A single histidine sits at the edge of a largely hydrophobic site on the GAF domain of the sensor protein LytS, from Streptococcus agalactiae serotype III. Variants of an 82-residue minibinder were compared against this site. All structures were predicted, and all binding changes were computed from them rather than measured.

Target sequence: LTPQSARSVCEIIKRHTNFDAVGLTDRSNVLAHIGVGHDHHIAGQPVKTDLSKSVIFDGEPRIAQDKAAISCPDHNCQLNSAIVVPLKINDKTVGALKMYFAGDKTMSEVEENLVLGLAQIFSGQ

Starting binder: SAEEDRRLDQEMIEMFKKMSRMYAKAEPEVAKIFLDTAEKAEKEGLTAAQVKAEVVKRFKAFGKKDKRLARLFIDLLELRFP

Backbone model:
């Protein structure tokens, strides 16, 4: 997955879903972020949230239902819930796919399963 | 079979079966599209290009019920398997 294709993936997902933001990272850096928070989730900058770092570290998906669980260091961040899932090649985590809501929408098993399946399209070999 | 015999069409079939299991509860129609495509690909020996064409065809038909979800999968599958 390249920075150019990462942007395209995020744009497609943002266009066709109700998520308020969509992001992709490799193990270290943001590859793309479309939607709310684009002013502080910037392509080329390091992954900074503990939520995303944890997914990258252990390869397990996570859901955050409030700002504290997201752990965004920007105190003005409007994102209130997130799902972060690992992208894996040969059982190794190479990055993460992230979806967010602003406002009071919450993540459910439906959103989790959708996002896990979308990540499968770009996982593998 | 041996790992050196794996090909893109087999990888697509395995991916679609996994996606079918992942979507079975939350999006059963999406799950059915992936499963039916994988089963047809196995039965008829479809190439990777034919597998992609079949799954896109099924999502286009599903688009009559849910255009946004169909376009989501179509656009991502076209990006992944150009």
């Amino acid at each position: 997955l390249t920075p150019q294709s990462a942007r395209s993936v995020c744009e497609i997902i943002k266009r066709h879903t109700n998520f308020d933001a969509v992001g992709l990272t490799d193990r270290s850096n943001v590859l793309a972020h479309i939607g709310v928070g684009h002013d502080h989730h910037i392509a080329g900058q390091p992954v900074k949230t503990d939520l995303s770092k944890s997914v990258i570290f252990d390869g397990e998906p996570r859901i955050a239902q409030d700002k504290a669980a997201i752990s965004c260091p920007d105190h003005n961040c409007q994102l209130n819930s997130a799902i972060v899932v690992p992208l894996k090649i040969n059982d190794k985590t190479v990055g993460a796919l992230k979806m967010y809501f602003a406002g009071d929408k919450t993540m459910s098993e439906v959103e989790e399963n959708l996002v896990l399946g979308l990540a499968q399209i770009f996982s593998g070999q | 079979s041996a790992e050196e015999d794996r090909r893109l069409d087999q990888e697509m079939i395995e991916m679609f079966k996994k996606m079918s299991r992942m979507y079975a509860k939350a999006e059963p129609e999406v799950a059915k599209i992936f499963l039916d495509t994988a089963e047809k690909a196995e039965k008829e020996g479809l190439t990777a290009a034919q597998v992609k064409a079949e799954v896109v065809k099924r999502f286009k038909a599903f688009g009559k019920k849910d255009k946004r979800l169909a376009r989501l999968f179509i656009d991502l599958l076209e990006l992944r398997f150009p």

That histidine, H16, ended a target helix carrying V9, I12 and I13, while a second helical stretch ran from E109 to F122. The binder's helix 1 lay along the second stretch, and its helix 4 reached across both. Each variant was made from the working design, meaning the best so far, and compared with it.

## Variant 1: M15→Y, M22→A, E27→Y

Together, M15→Y, M22→A and E27→Y left computed binding about the same. In helix 1, Y15 moved from target Q120 and I121 to G124 and Q125, while A22 gave up packing against L116, G117 and Q120 and made a backbone hydrogen bond to N113. Loop residue Y27 newly reached target V110, N113 and L114. Gains and losses may have cancelled, and the starting design stayed.

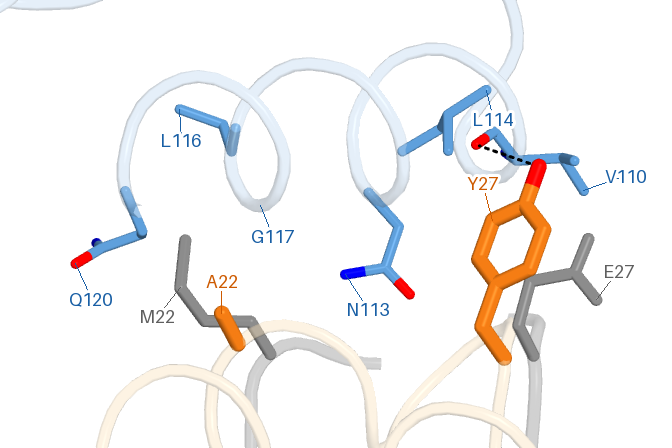
M22→A and E27→Y near target V110, N113, L114 and Q120, with old side chains gray, new ones orange and target residues blue. The close-ups each come from a single predicted structure, whose polar contacts are dashed; a bond that most other predictions lack is treated as absent in the text.

## Variant 2: R68→Q

Computed binding held steady with R68→Q in helix 4. The arginine had hydrogen-bonded to target N18 and the T17 backbone; glutamine bonded to H16 and the R15 backbone instead. This polar edge seemed to accept either arrangement, and the substitution was not kept.

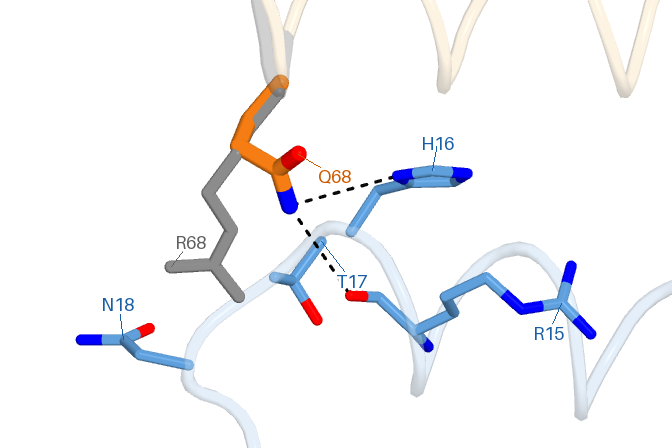
R68→Q beside target R15, H16, T17 and N18.

## Variant 3: R80→W

R80→W sent computed binding far down and was dropped. Late in helix 4, tryptophan retained arginine's packing on target I121 and F122 and its hydrogen bond to the I121 backbone, and also reached L1 and V9. However, binder M15, M19 and F73 lost contact with target I121, Q120 and L114, respectively. The rigid ring may have disturbed how the whole binder sat.

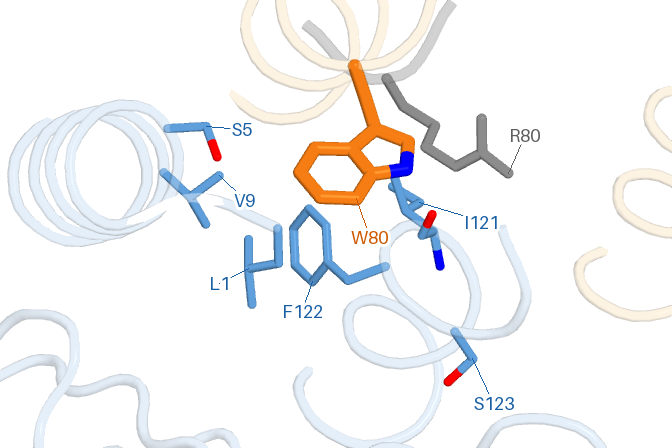
R80→W among target L1, V9, I121 and F122.

## Variant 4: R71→N

R71→N made no real difference to computed binding and was set aside. The shorter side chain in helix 4 only grazed target H16, where arginine had rested. Among other shifts, binder D75 gained a salt bridge to target R15, so the lost packing may have been either minor or compensated.

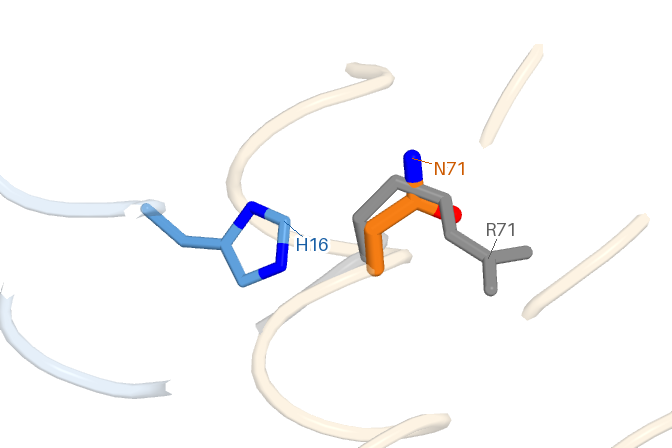
R71→N next to target H16.

## Variant 5: Y23→I

With Y23→I in helix 1, computed binding was essentially unchanged. Isoleucine still lay against target L114 but lacked tyrosine's contact with G117 and its hydrogen bonds to the L114 and L118 backbone. Hydrophobic contact therefore seemed more useful here than the hydroxyl. The working design kept Y23.

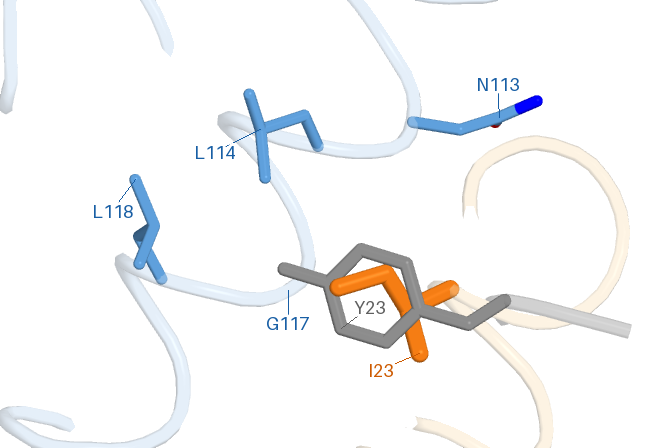
Y23→I facing target N113, L114, G117 and L118.

## Variant 6: R6→K, R68→S, L79→A

Computed binding went down with R6→K, R68→S and L79→A, and none was kept. Binder position 6 had no stable target contact either way. S68 exchanged arginine's hold on target T17 and N18 for a hydrogen bond to the H16 backbone, and A79 lost nearly all of leucine's packing on S8, V9 and I12. Either shortened side chain could have been responsible.

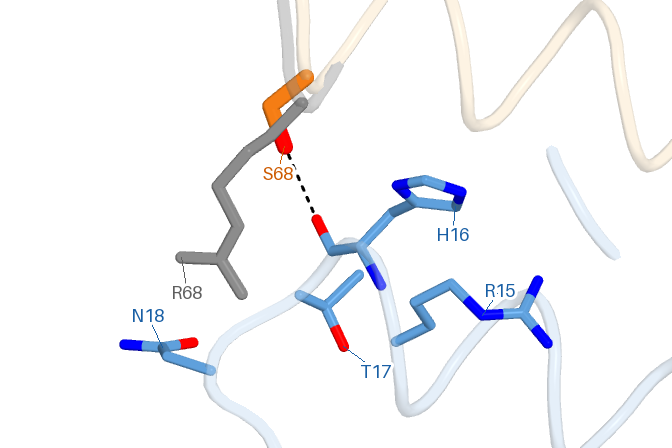
R68→S near target R15, H16, T17 and N18.

## Variant 7: M22→I

M22→I alone raised computed binding and entered the working design. Isoleucine preserved methionine's contacts with target L116, G117 and Q120 and added N113, while binder L77 came against target I121. Glycine leaves a shallow hollow on a helix, and a branched, less flexible side chain may have fitted the surface around target G117 better.

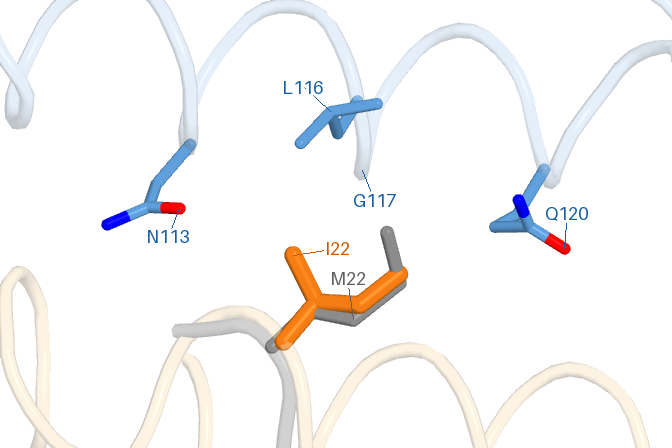
M22→I against target N113, L116, G117 and Q120.

## Variant 8: I22→R, Y23→F, L35→K

Combining I22→R, Y23→F and L35→K lowered computed binding, so the working design stood. R22 lost target N113 and Q120 and put a charge beside L116. F23 kept target L114 and G117 but lost N113 and the backbone hydrogen bonds, while K35 in helix 2 made no lasting contact. Since Y23→I had been tolerated, position 22 seemed the likelier cause, though it was not isolated.

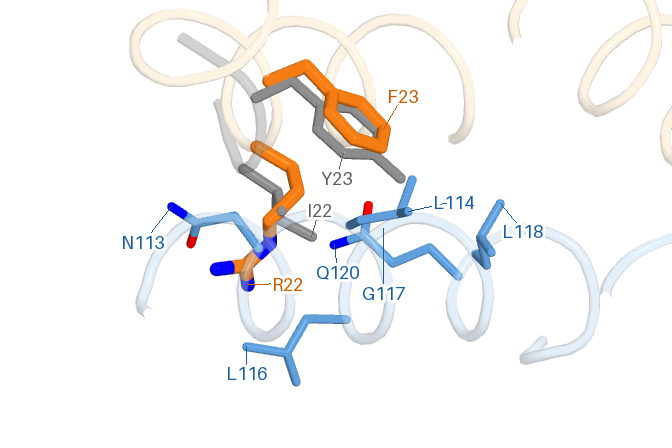
I22→R and Y23→F with target N113, L114, L116, G117 and Q120.

## Variant 9: I22→L, R68→S, D75→E

Computed binding fell with I22→L, R68→S and D75→E, and the variant was discarded. L22 no longer met target N113 or G117, and S68 left T17 and N18, only brushing H16. In helix 4, E75 kept aspartate's contacts with target I12 and H16 and added a salt bridge to R15. The losses apparently outweighed that gain.

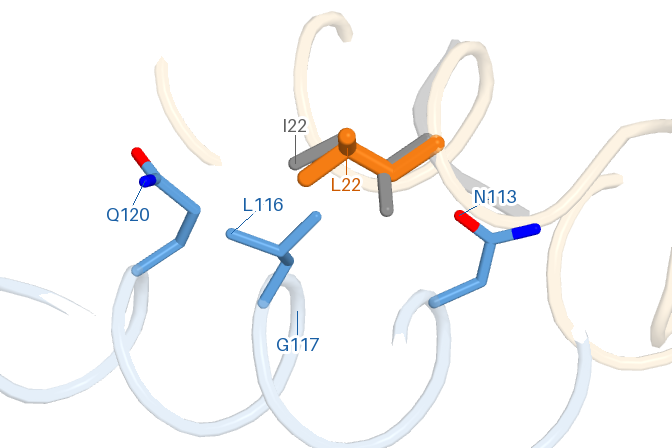
I22→L beside target N113, L116, G117 and Q120.

## Variant 10: R68→K, F73→H, D75→E

R68→K, F73→H and D75→E nudged computed binding up, and all were carried forward. K68 moved from target T17 and N18 onto H16, and H73 touched L118 as phenylalanine had. The longer E75 again bridged to target R15 and lay against H16. Elsewhere, binder K25 reached target E109, and binder Y23 lost its hydrogen bonds to the target backbone. The salt bridge plausibly helped, but no variant tested D75→E alone.

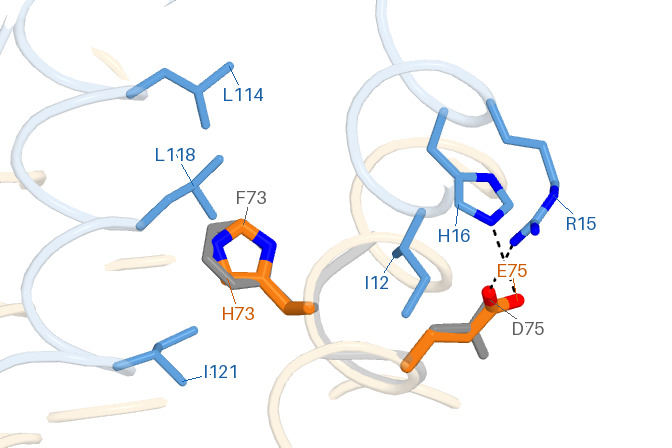
D75→E and F73→H near target I12, R15, H16 and L118.

## Variant 11: L72→F, L76→W, L79→F

After L72→F, L76→W and L79→F, computed binding dropped steeply. These helix 4 leucines had together covered the target's hydrophobic patch, including V9, I12, I13, L118, I121 and F122. The variant could not be placed reliably, so its contacts were unknown, though the aromatic rings may have overfilled a close fit. The leucines stayed.

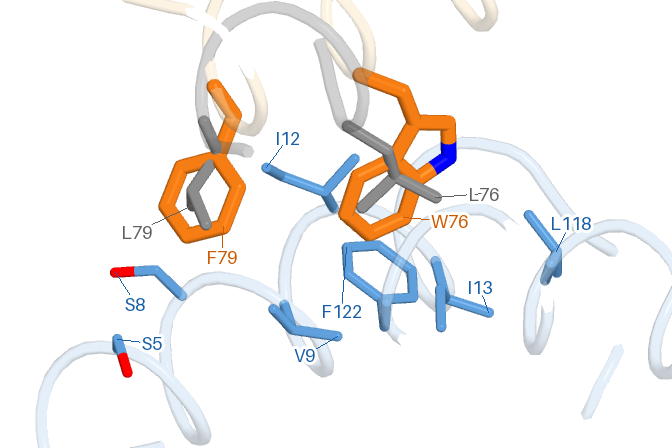
L76→W and L79→F with target S8, V9, I12, I13 and F122.

## Variant 12: D9→A, A26→T, L77→I

A slight rise in computed binding followed D9→A, A26→T and L77→I, which joined the working design. At the end of helix 1, T26 kept alanine's contacts with target V110 and N113, reached E109 and hydrogen-bonded to N113. Binder position 9 remained outside the interface, and I77 largely withdrew from target I121. Threonine, offering both a methyl and a hydroxyl, may have suited this partly polar rim, but its share was not separated.

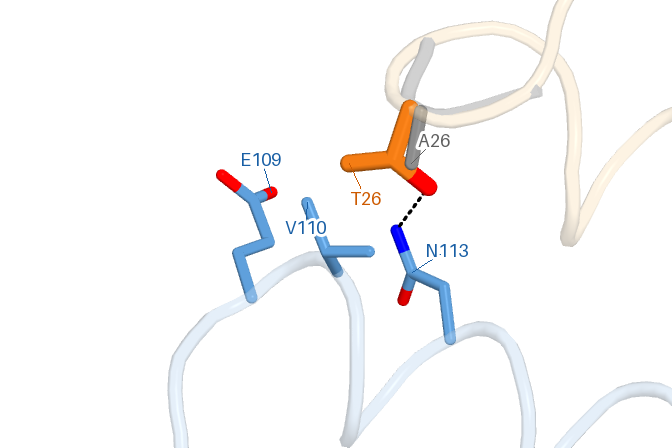
A26→T beside target E109, V110 and N113.

## Variant 13: R7→K, R21→K, L79→V

Computed binding stayed level with R7→K, R21→K and L79→V, which were not adopted. Neither helix 1 position engaged the target steadily, before or after. Leucine had packed against target S8 and V9, whereas V79 only skimmed V9, I12 and F122, suggesting some tolerance for looser contact here.

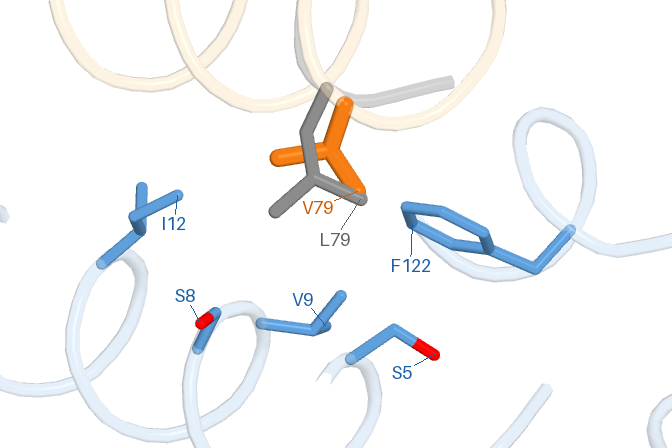
L79→V near target S8, V9, I12 and F122.

## Variant 14: M15→H, Y23→S, L79→I

M15→H, Y23→S and L79→I brought computed binding down and were left behind. H15 still met target Q120 and I121, and I79 shifted from S8 and V9 to V9 and I12. S23 lost all of tyrosine's packing on target N113, L114 and G117. Uncovering that surface was a plausible cause, although binder M19 and H73 also lost target I121 and L118, respectively.

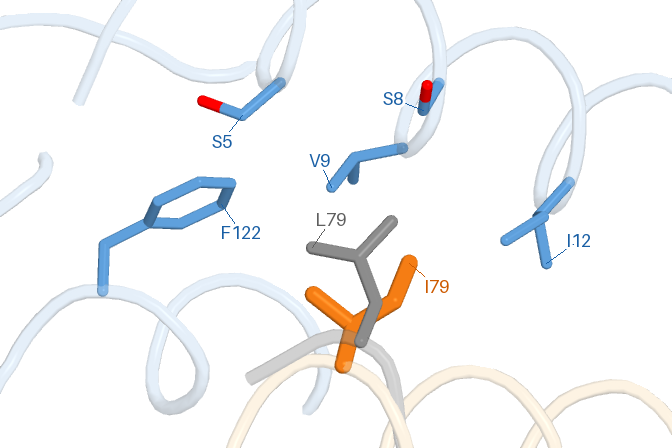
L79→I facing target S8, V9, I12 and F122.

## Variant 15: R71→Q, L72→Q, R80→L

With R71→Q, L72→Q and R80→L, computed binding went far down, and the working design was retained. R71 had rested on target H16, L72 had sat among I12, I13, H16, T17 and L118, and R80 had held I121 and F122. No dependable pose emerged to show the new contacts. A polar amide in the hydrophobic patch, or the loss of R80's hydrogen bond to the target backbone, could have been costly.

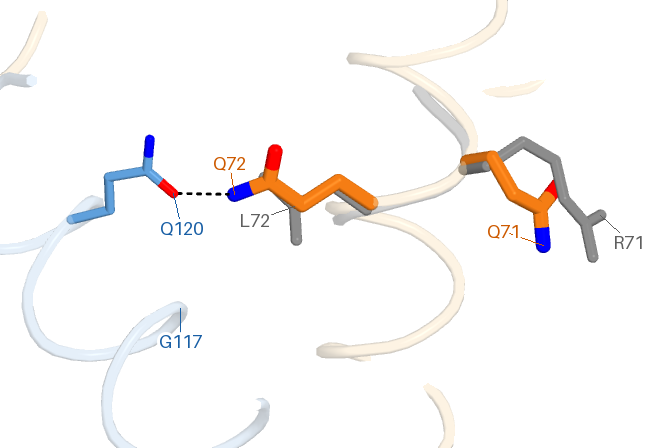
L72→Q and R71→Q, with the old binder overlaid on the new pose and target G117 and Q120 drawn.

## The resulting design

The best design overall was variant 12, carrying D9→A, M22→I, A26→T, R68→K, F73→H, D75→E and L77→I. Its computed binding was far above that of the start, and its interface was predicted with confidence.

Final binder: SAEEDRRLAQEMIEMFKKMSRIYAKTEPEVAKIFLDTAEKAEKEGLTAAQVKAEVVKRFKAFGKKDKKLARLHIELIELRFP

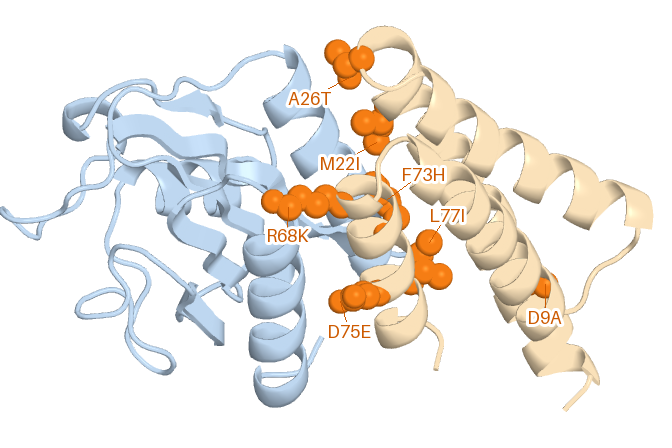
The whole final complex, with the target pale blue, the binder pale orange and side chains that differ from the start as orange spheres.

## What the target wants from a binder

The predictions favored leucines at binder positions 72 and 76 over the patch around target I12, I13 and L118, with leucine or valine at 79 and arginine at 80 bonding to the target's I121 backbone. On helix 1, they favored isoleucine at 22 over target G117 and a sizeable hydrophobic side chain at 23 against L114, while binder M15 and M19 covered target Q120 and I121. At the rims, glutamate at 75 facing target R15 and H16 and threonine at 26 facing N113 accompanied small gains, though only in combinations.

The clearest thing to avoid was tryptophan at binder position 80. On the less direct evidence of combined substitutions, the predictions also disfavored aromatics across 72, 76 and 79, glutamine at 72, arginine or leucine at 22, serine at 23 or 68, and alanine at 79.